# Nanobody edits at the helical face of a reactive intermediate/imine deaminase

A histidine on one helix of the target, a reactive intermediate/imine deaminase, marked a site shared with a neighbouring helix and adjoining loops. All structures and binding effects described here were computed, never measured.

Target: MKQKVEADKAPKATGPFSQAIISGNLVFTSGQVYLTPEGKLLEGTIEDQTHQAMKNLQEILKAAGVAFSDVVKTTIYVTDMANYGKINEVYGSYFSDPFPARETVCVKELPLGAKLEISMIAFAKGKPQNVVN

Starting nanobody: DVQLQESGGGSVQAGGSLTLSCTASGLISRLAYIGWYRQAPGKERELIATISKKGIPTYKDSVQGRFIITRDNTGDNTKSTVTLQMNRLKPEDTAVYYCNTLDITTGEETWGQGTRVTVSS

Structure prediction before any mutation:
């Protein structure tokens, strides 16, 4: 059974997807670009944009009852690998050892013309909410 | 728990400098970055600088080259002080400045109460 996550302070899901889904002990986020809470793509440096994407994920994880320390897998999509180092420095500031498993993939395009998109899988503490006999 | 206390705000003429301080106390080992936001009258609060636990800074374009964020790692494990040195201040820098941090284990943000900076022409 899956449970929809809704975070008021993250960009609203405006299509056929949820901000995140809880299934068993796992939380799966949608990919997050650097939309502000007002729904605009943040202008600025790639560092600003990475912070915004991470803040969107923070709000979604919090609404799911988990935190960055519970993240087990991160996928990072970029449109230009030249940004890897700066993205990596900002991303790393949200974690301590042990870090999540991770891949970074360069793609042709991302939604809204974004240069960066991040999704995460987290492990929720405690027992599954919908485990029934 | 974590508490943040800002200090160092005030009034200065354009072209002047101010130094803001943010002292974090409590369970500081669980904190991600420490950041500075500002909110000008009638505007959105904006992130202007961060510093990681390793001392690596980031800056918004509008303050790059004028503001310097540093972190004092010489205190004990119960306190950490982050400093924002603001140089060549402009009237557009007038705002309430807030320090902020994130606890990576709970997901809770902590905000200081804010310190007012006024830059007169």

Numbering is sequential along each chain, not an antibody scheme. Residues belong to the binder unless assigned to the target. Each candidate was made from, and compared with, the best design so far, the incumbent.

## 1. L102Y and G107A

In CDR3, L102 packed against target Q58, F68 and Y94, while G107 grazed target Q58, K62 and A67. The pair was predicted to hurt binding. No reliable pose emerged; either larger side chain may have crowded the loop.

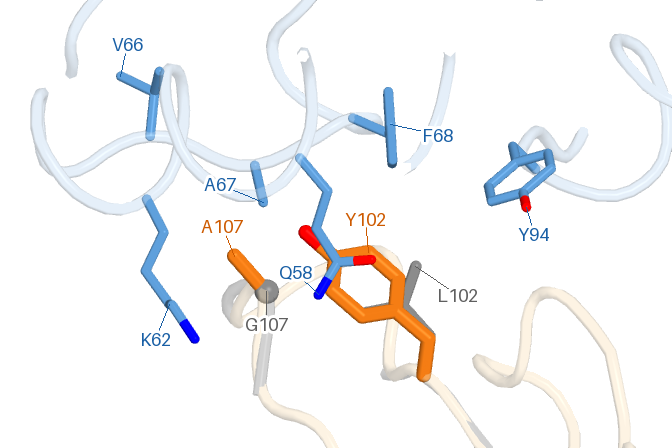
L102Y and G107A near target Q58, K62, F68 and Y94, with old side chains gray, new ones orange and target residues blue. Throughout, dashed lines are the polar contacts of just the one model drawn; a bond that most other predictions lack is treated as absent in the text.

## 2. Y33F and I56K

Y33 in CDR1 hydrogen-bonded to target K55 and packed against target K55 and Y94; I56 in CDR2 brushed target E89. Introducing both edits left predicted binding about level, and the incumbent stayed. F33 lay against target H51, S93 and Y94, with a backbone bond to that serine, perhaps offsetting the lost hydroxyl. K56 formed no salt bridge.

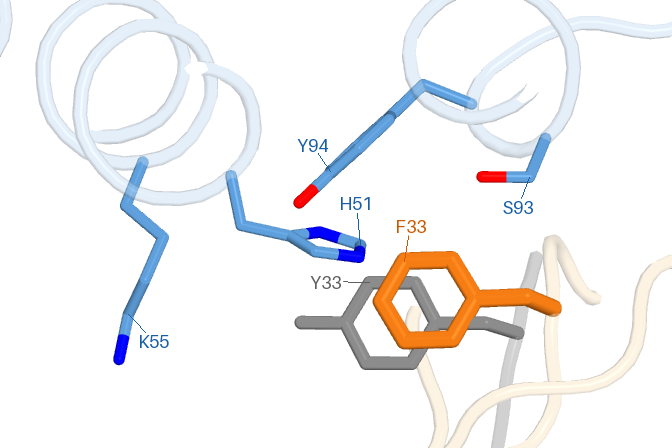
Y33F beside target H51, K55, S93 and Y94.

## 3. I56G

This edit removed the side chain that brushed target E89. The modelled interaction was weakened, and no dependable pose remained. So light a contact does not explain the loss, though glycine may have loosened CDR2.

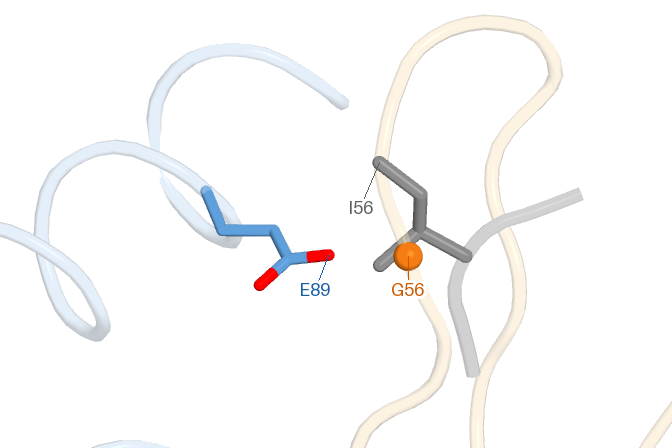
I56G beside target E89.

## 4. S52P and L102Y

S52 in CDR2 skimmed target S93, and L102 sat against target Q58, F68 and Y94. The prediction was for a worse binder, without a settled pose. A second loss involving L102Y suggested that tyrosine was too bulky there, although proline could also have distorted CDR2.

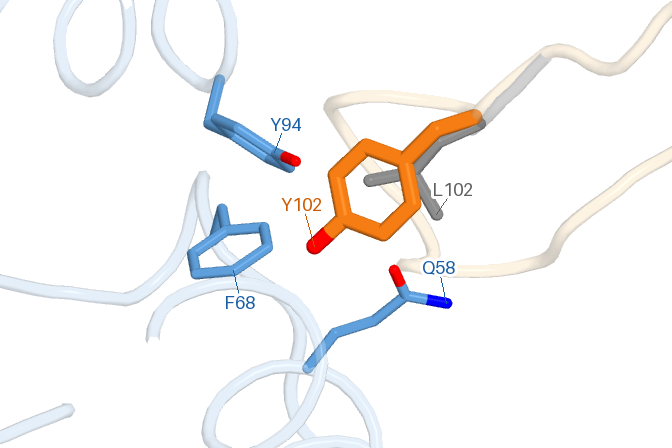
L102Y among target Q58, F68 and Y94.

## 5. Y33S and T105H

Y33 engaged target K55 and Y94, whereas T105 in CDR3 only grazed target A67 and S69. Together the edits hurt predicted binding and left the pose uncertain. Serine lacks the ring that phenylalanine had retained, a plausible but unisolated cause.

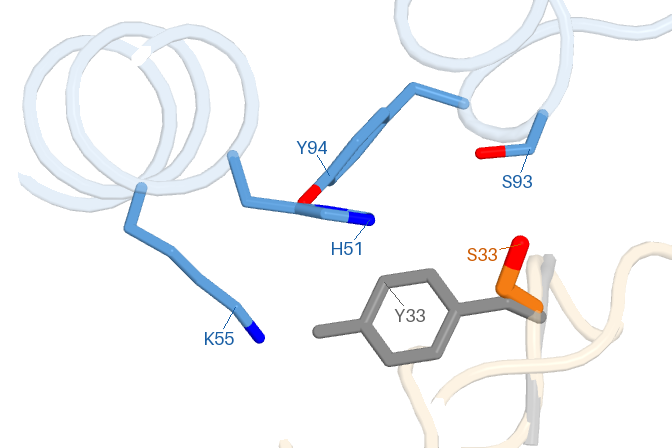
Y33S near target H51, K55, S93 and Y94.

## 6. T50S and Y59G

In CDR2, T50 packed against and hydrogen-bonded to target H51, while Y59 hardly reached target T45 and D48. Introducing the smaller residues raised predicted binding, giving a new incumbent.

S50 touched the histidine only lightly, but the G59 backbone bonded to target D48. T58 gained packing on that aspartate, K53 met target S93, and the T105 backbone bonded to target S69. Less bulk may have let the binder settle differently, though neither edit was tested alone.

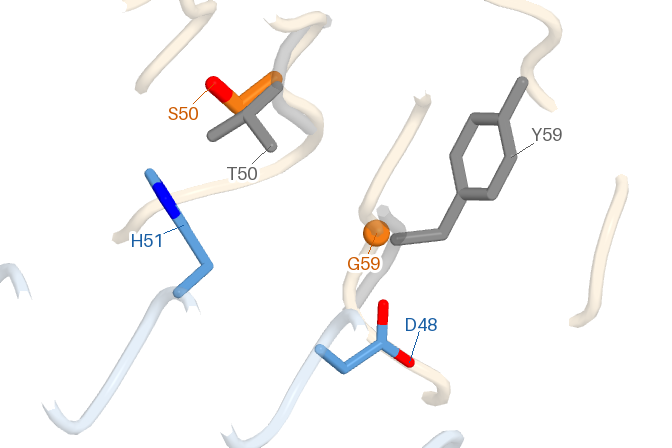
T50S and Y59G beside target D48 and H51.

## 7. Y33E and S50A

Y33 now packed on target H51 and Y94 and bonded to target K55; S50 lay lightly against the histidine. The predicted interaction was greatly weakened, with no credible pose. Any attraction between glutamate and the lysine apparently could not make up for losing the ring, the serine hydroxyl or both.

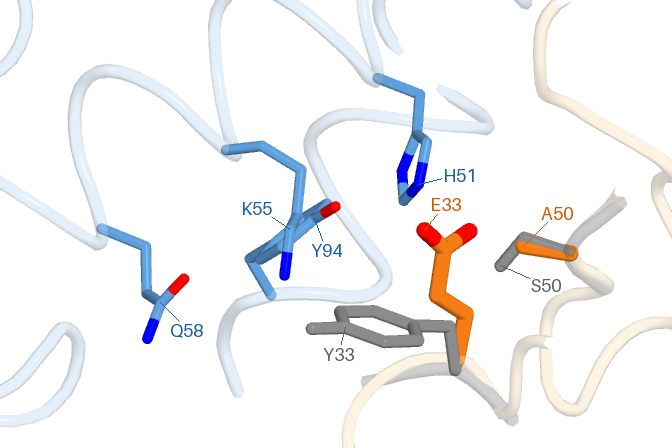
Y33E and S50A near target H51, K55, Q58 and Y94.

## 8. I56V and E109L

I56 now packed against target E47 and E89. E109 in CDR3 formed salt bridges with target K55 and K62, despite the like charge of target E59 nearby. The candidate was predicted to bind far worse and could not be placed reliably. Leucine cannot pair with lysines, and valine may have shortened a useful contact.

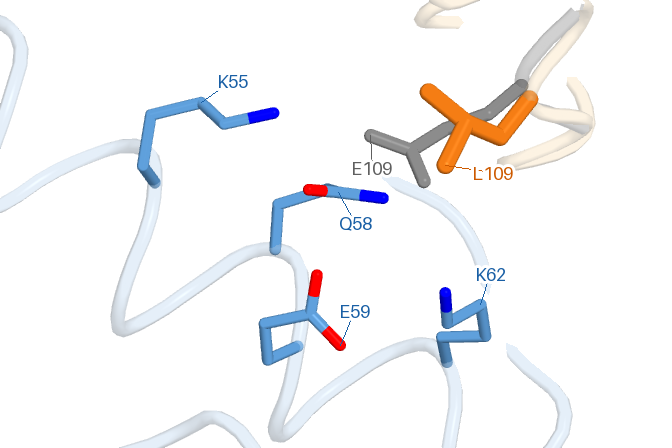
E109L near target K55, Q58, E59 and K62.

## 9. T58M

T58 in CDR2 packed against target E47, D48 and H51. This single edit helped predicted binding and was carried forward. M58 kept the histidine contact and reached target V90, although E109 lost its bridge to target K62. The long, flexible, nonpolar side chain probably reached hydrophobic surface that threonine could not.

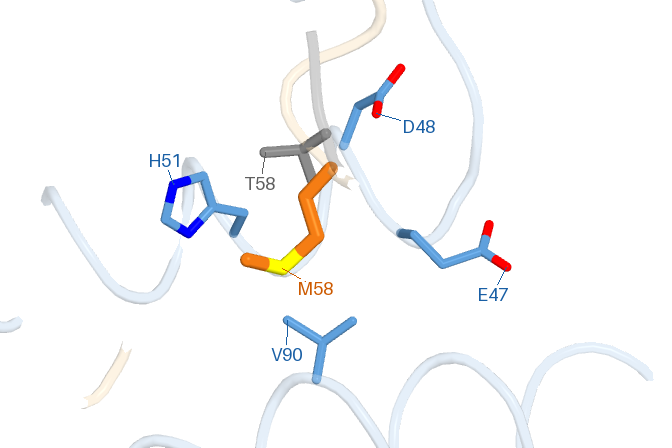
T58M among target E47, D48, H51 and V90.

## 10. L31F and Y33M

In CDR1, L31 grazed target S93 and Y33 rested on target H51 and Y94. Introducing the pair sharply lowered predicted binding, leaving no trustworthy pose. Methionine may have been a poor substitute for a flat ring, or F31 may have crowded the loop.

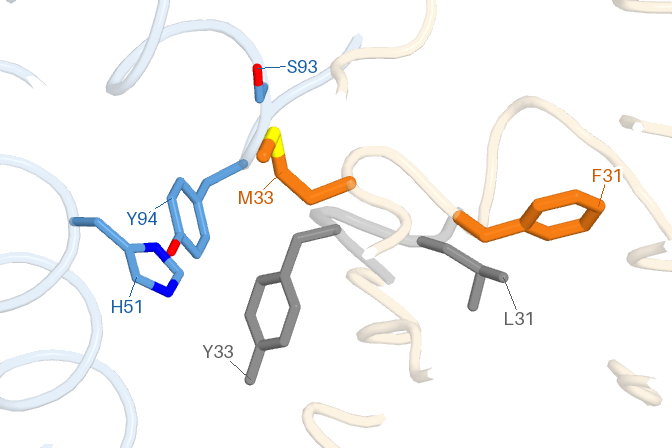
L31F and Y33M near target H51, S93 and Y94.

## 11. M58I and I104A

M58 packed on target H51 and V90. I104 in CDR3 made backbone-to-backbone bonds with target F68 and S69 and packed on target Y94 and F95. The modelled interaction was much weakened and its pose unresolved. Alanine can still make backbone bonds, so lost nonpolar reach at either position seemed the likelier cause.

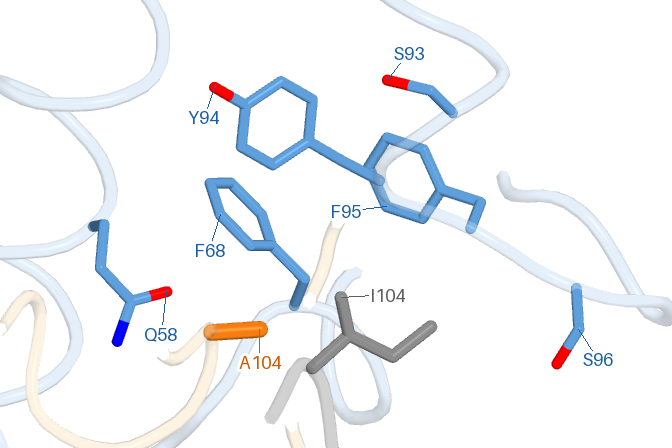
I104A near target F68, Y94, F95 and S96.

## 12. T105Y and T106I

In CDR3, T105 bonded to target S69 through its backbone, and T106 brushed target A67. The pair was predicted to make a better binder and became the incumbent.

Y105 packed on target S69 and hydrogen-bonded to target S96, while I106 remained peripheral and K53 lost a bond to the backbone of target F95. The contacts pointed toward tyrosine's ring and hydroxyl, but its contribution was not isolated.

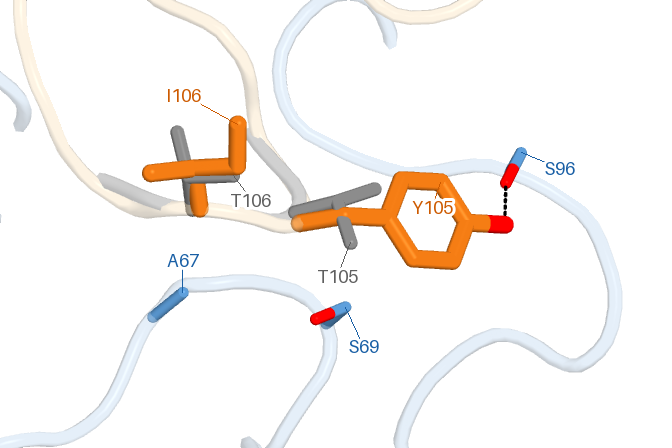
T105Y and T106I beside target A67, S69 and S96.

## 13. G59Y and Y105D

The G59 backbone bonded to target D48, and Y105 engaged target S69 and S96. These edits badly hurt predicted binding, and no firm pose resulted. Restored bulk at 59 may have obstructed the backbone approach, while aspartate at 105 lacked tyrosine's reach and packing surface.

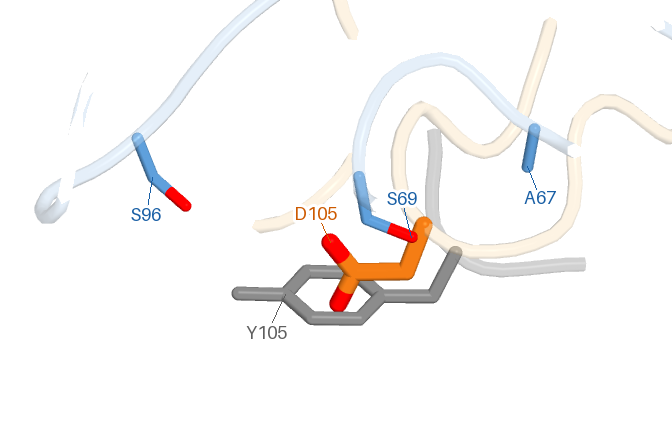
Y105D near target A67, S69 and S96.

## 14. Y33F and I56S

Y33 packed on target H51 and Y94, and I56 on target E47 and E89. Introducing both edits lowered predicted binding.

F33 kept the ring contacts, but S56 only grazed target E89. M58 gained target E47, while the bonds from A32 to target S93 and from S50 to target H51 disappeared. Since Y33F had been tolerated earlier, albeit in another background, the small residue at 56 was the stronger suspect.

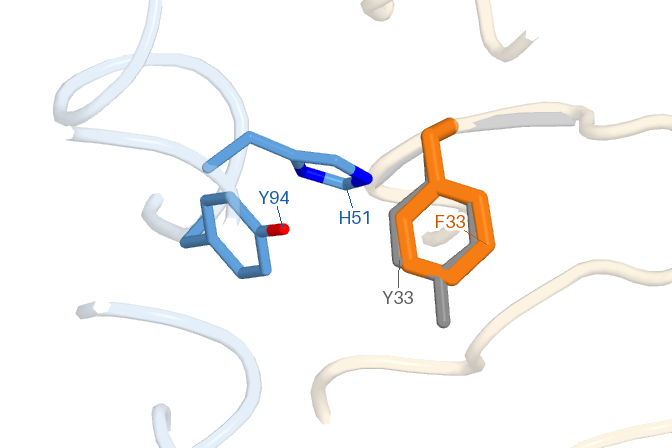
Y33F beside target H51 and Y94.

## 15. L31F and G107I

L31 skimmed target S93, and the G107 backbone bonded to target Q58. The predicted interaction was severely weakened, with no convincing pose. Either added bulk could have interfered, although L31F had now appeared twice in large losses.

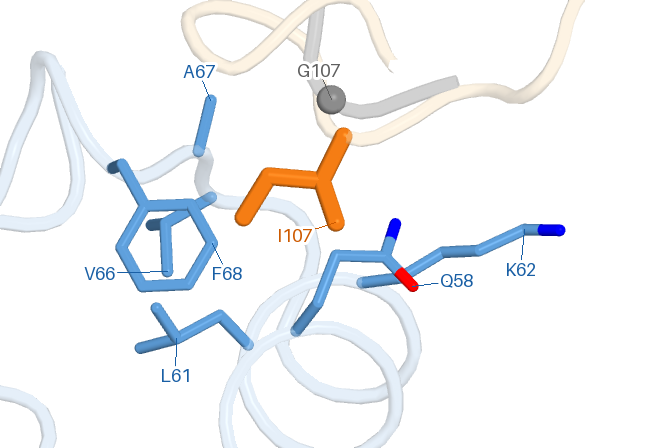
G107I near target Q58, K62, V66 and A67.

## 16. G107I and E109D

G107 bonded to target Q58 through its backbone, and E109 lay near the like-charged target E59. The prediction indicated a better binder, which replaced the incumbent.

I107 packed on target K62, G65, V66 and A67. D109 remained near target E59 but bonded to target Q58 and formed a salt bridge with target K62. Y33 regained target K55 and also bonded to target Q58. Isoleucine thus fitted here, suggesting that the preceding loss came from L31F or that I107 needed the shorter acid nearby.

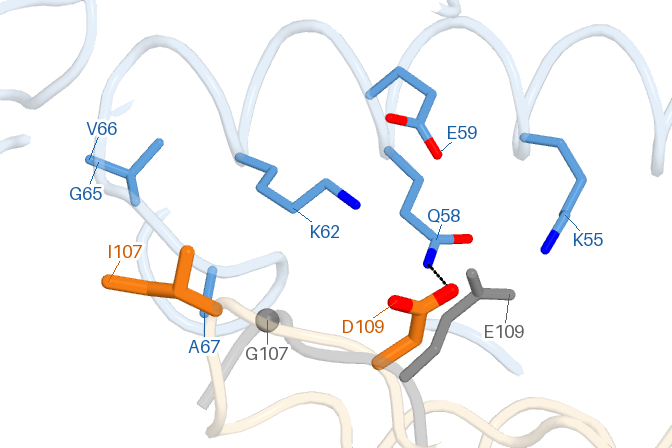
G107I and E109D among target Q58, E59, K62, V66 and A67.

## What the target wants

Candidate 16 was the best overall, with a confidently modelled interface and far better predicted binding than the start. It carried T50S, T58M, Y59G, T105Y, T106I, G107I and E109D.

Final nanobody: DVQLQESGGGSVQAGGSLTLSCTASGLISRLAYIGWYRQAPGKERELIASISKKGIPMGKDSVQGRFIITRDNTGDNTKSTVTLQMNRLKPEDTAVYYCNTLDIYIIEDTWGQGTRVTVSS

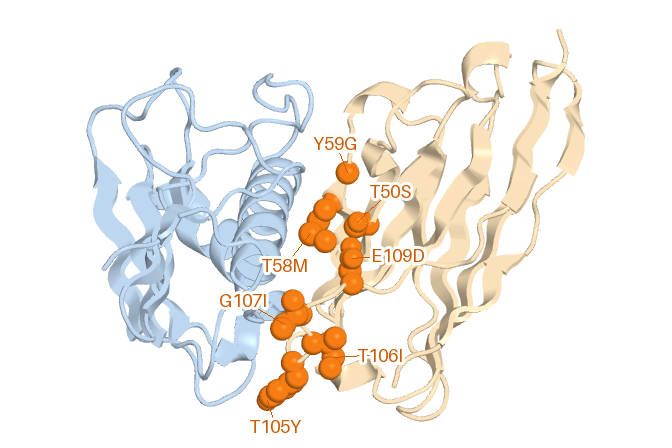
The final complex, with the target pale blue, the binder pale orange and side chains that differ from the start as orange spheres.

The predictions favored an aromatic ring at 33 against target H51 and Y94, with tyrosine also bonding to target K55 and Q58. In CDR2 they favored serine at 50 together with glycine at 59, whose backbone met target D48, a substantial side chain at 56, and methionine at 58 reaching target V90.

In CDR3 they favored keeping L102 and I104 against the target's aromatic residues, with the 104 backbone paired to target F68 and S69. Tyrosine suited 105 beside target S96, isoleucine at 107 covered the loop around target V66, and aspartate at 109 complemented target K62.

The predictions argued against nonaromatic residues at 33, small ones at 56 or 104, phenylalanine at 31, tyrosine at 102 and loss of the acid at 109. Of these warnings, only the one against glycine at 56 rested on an edit made alone.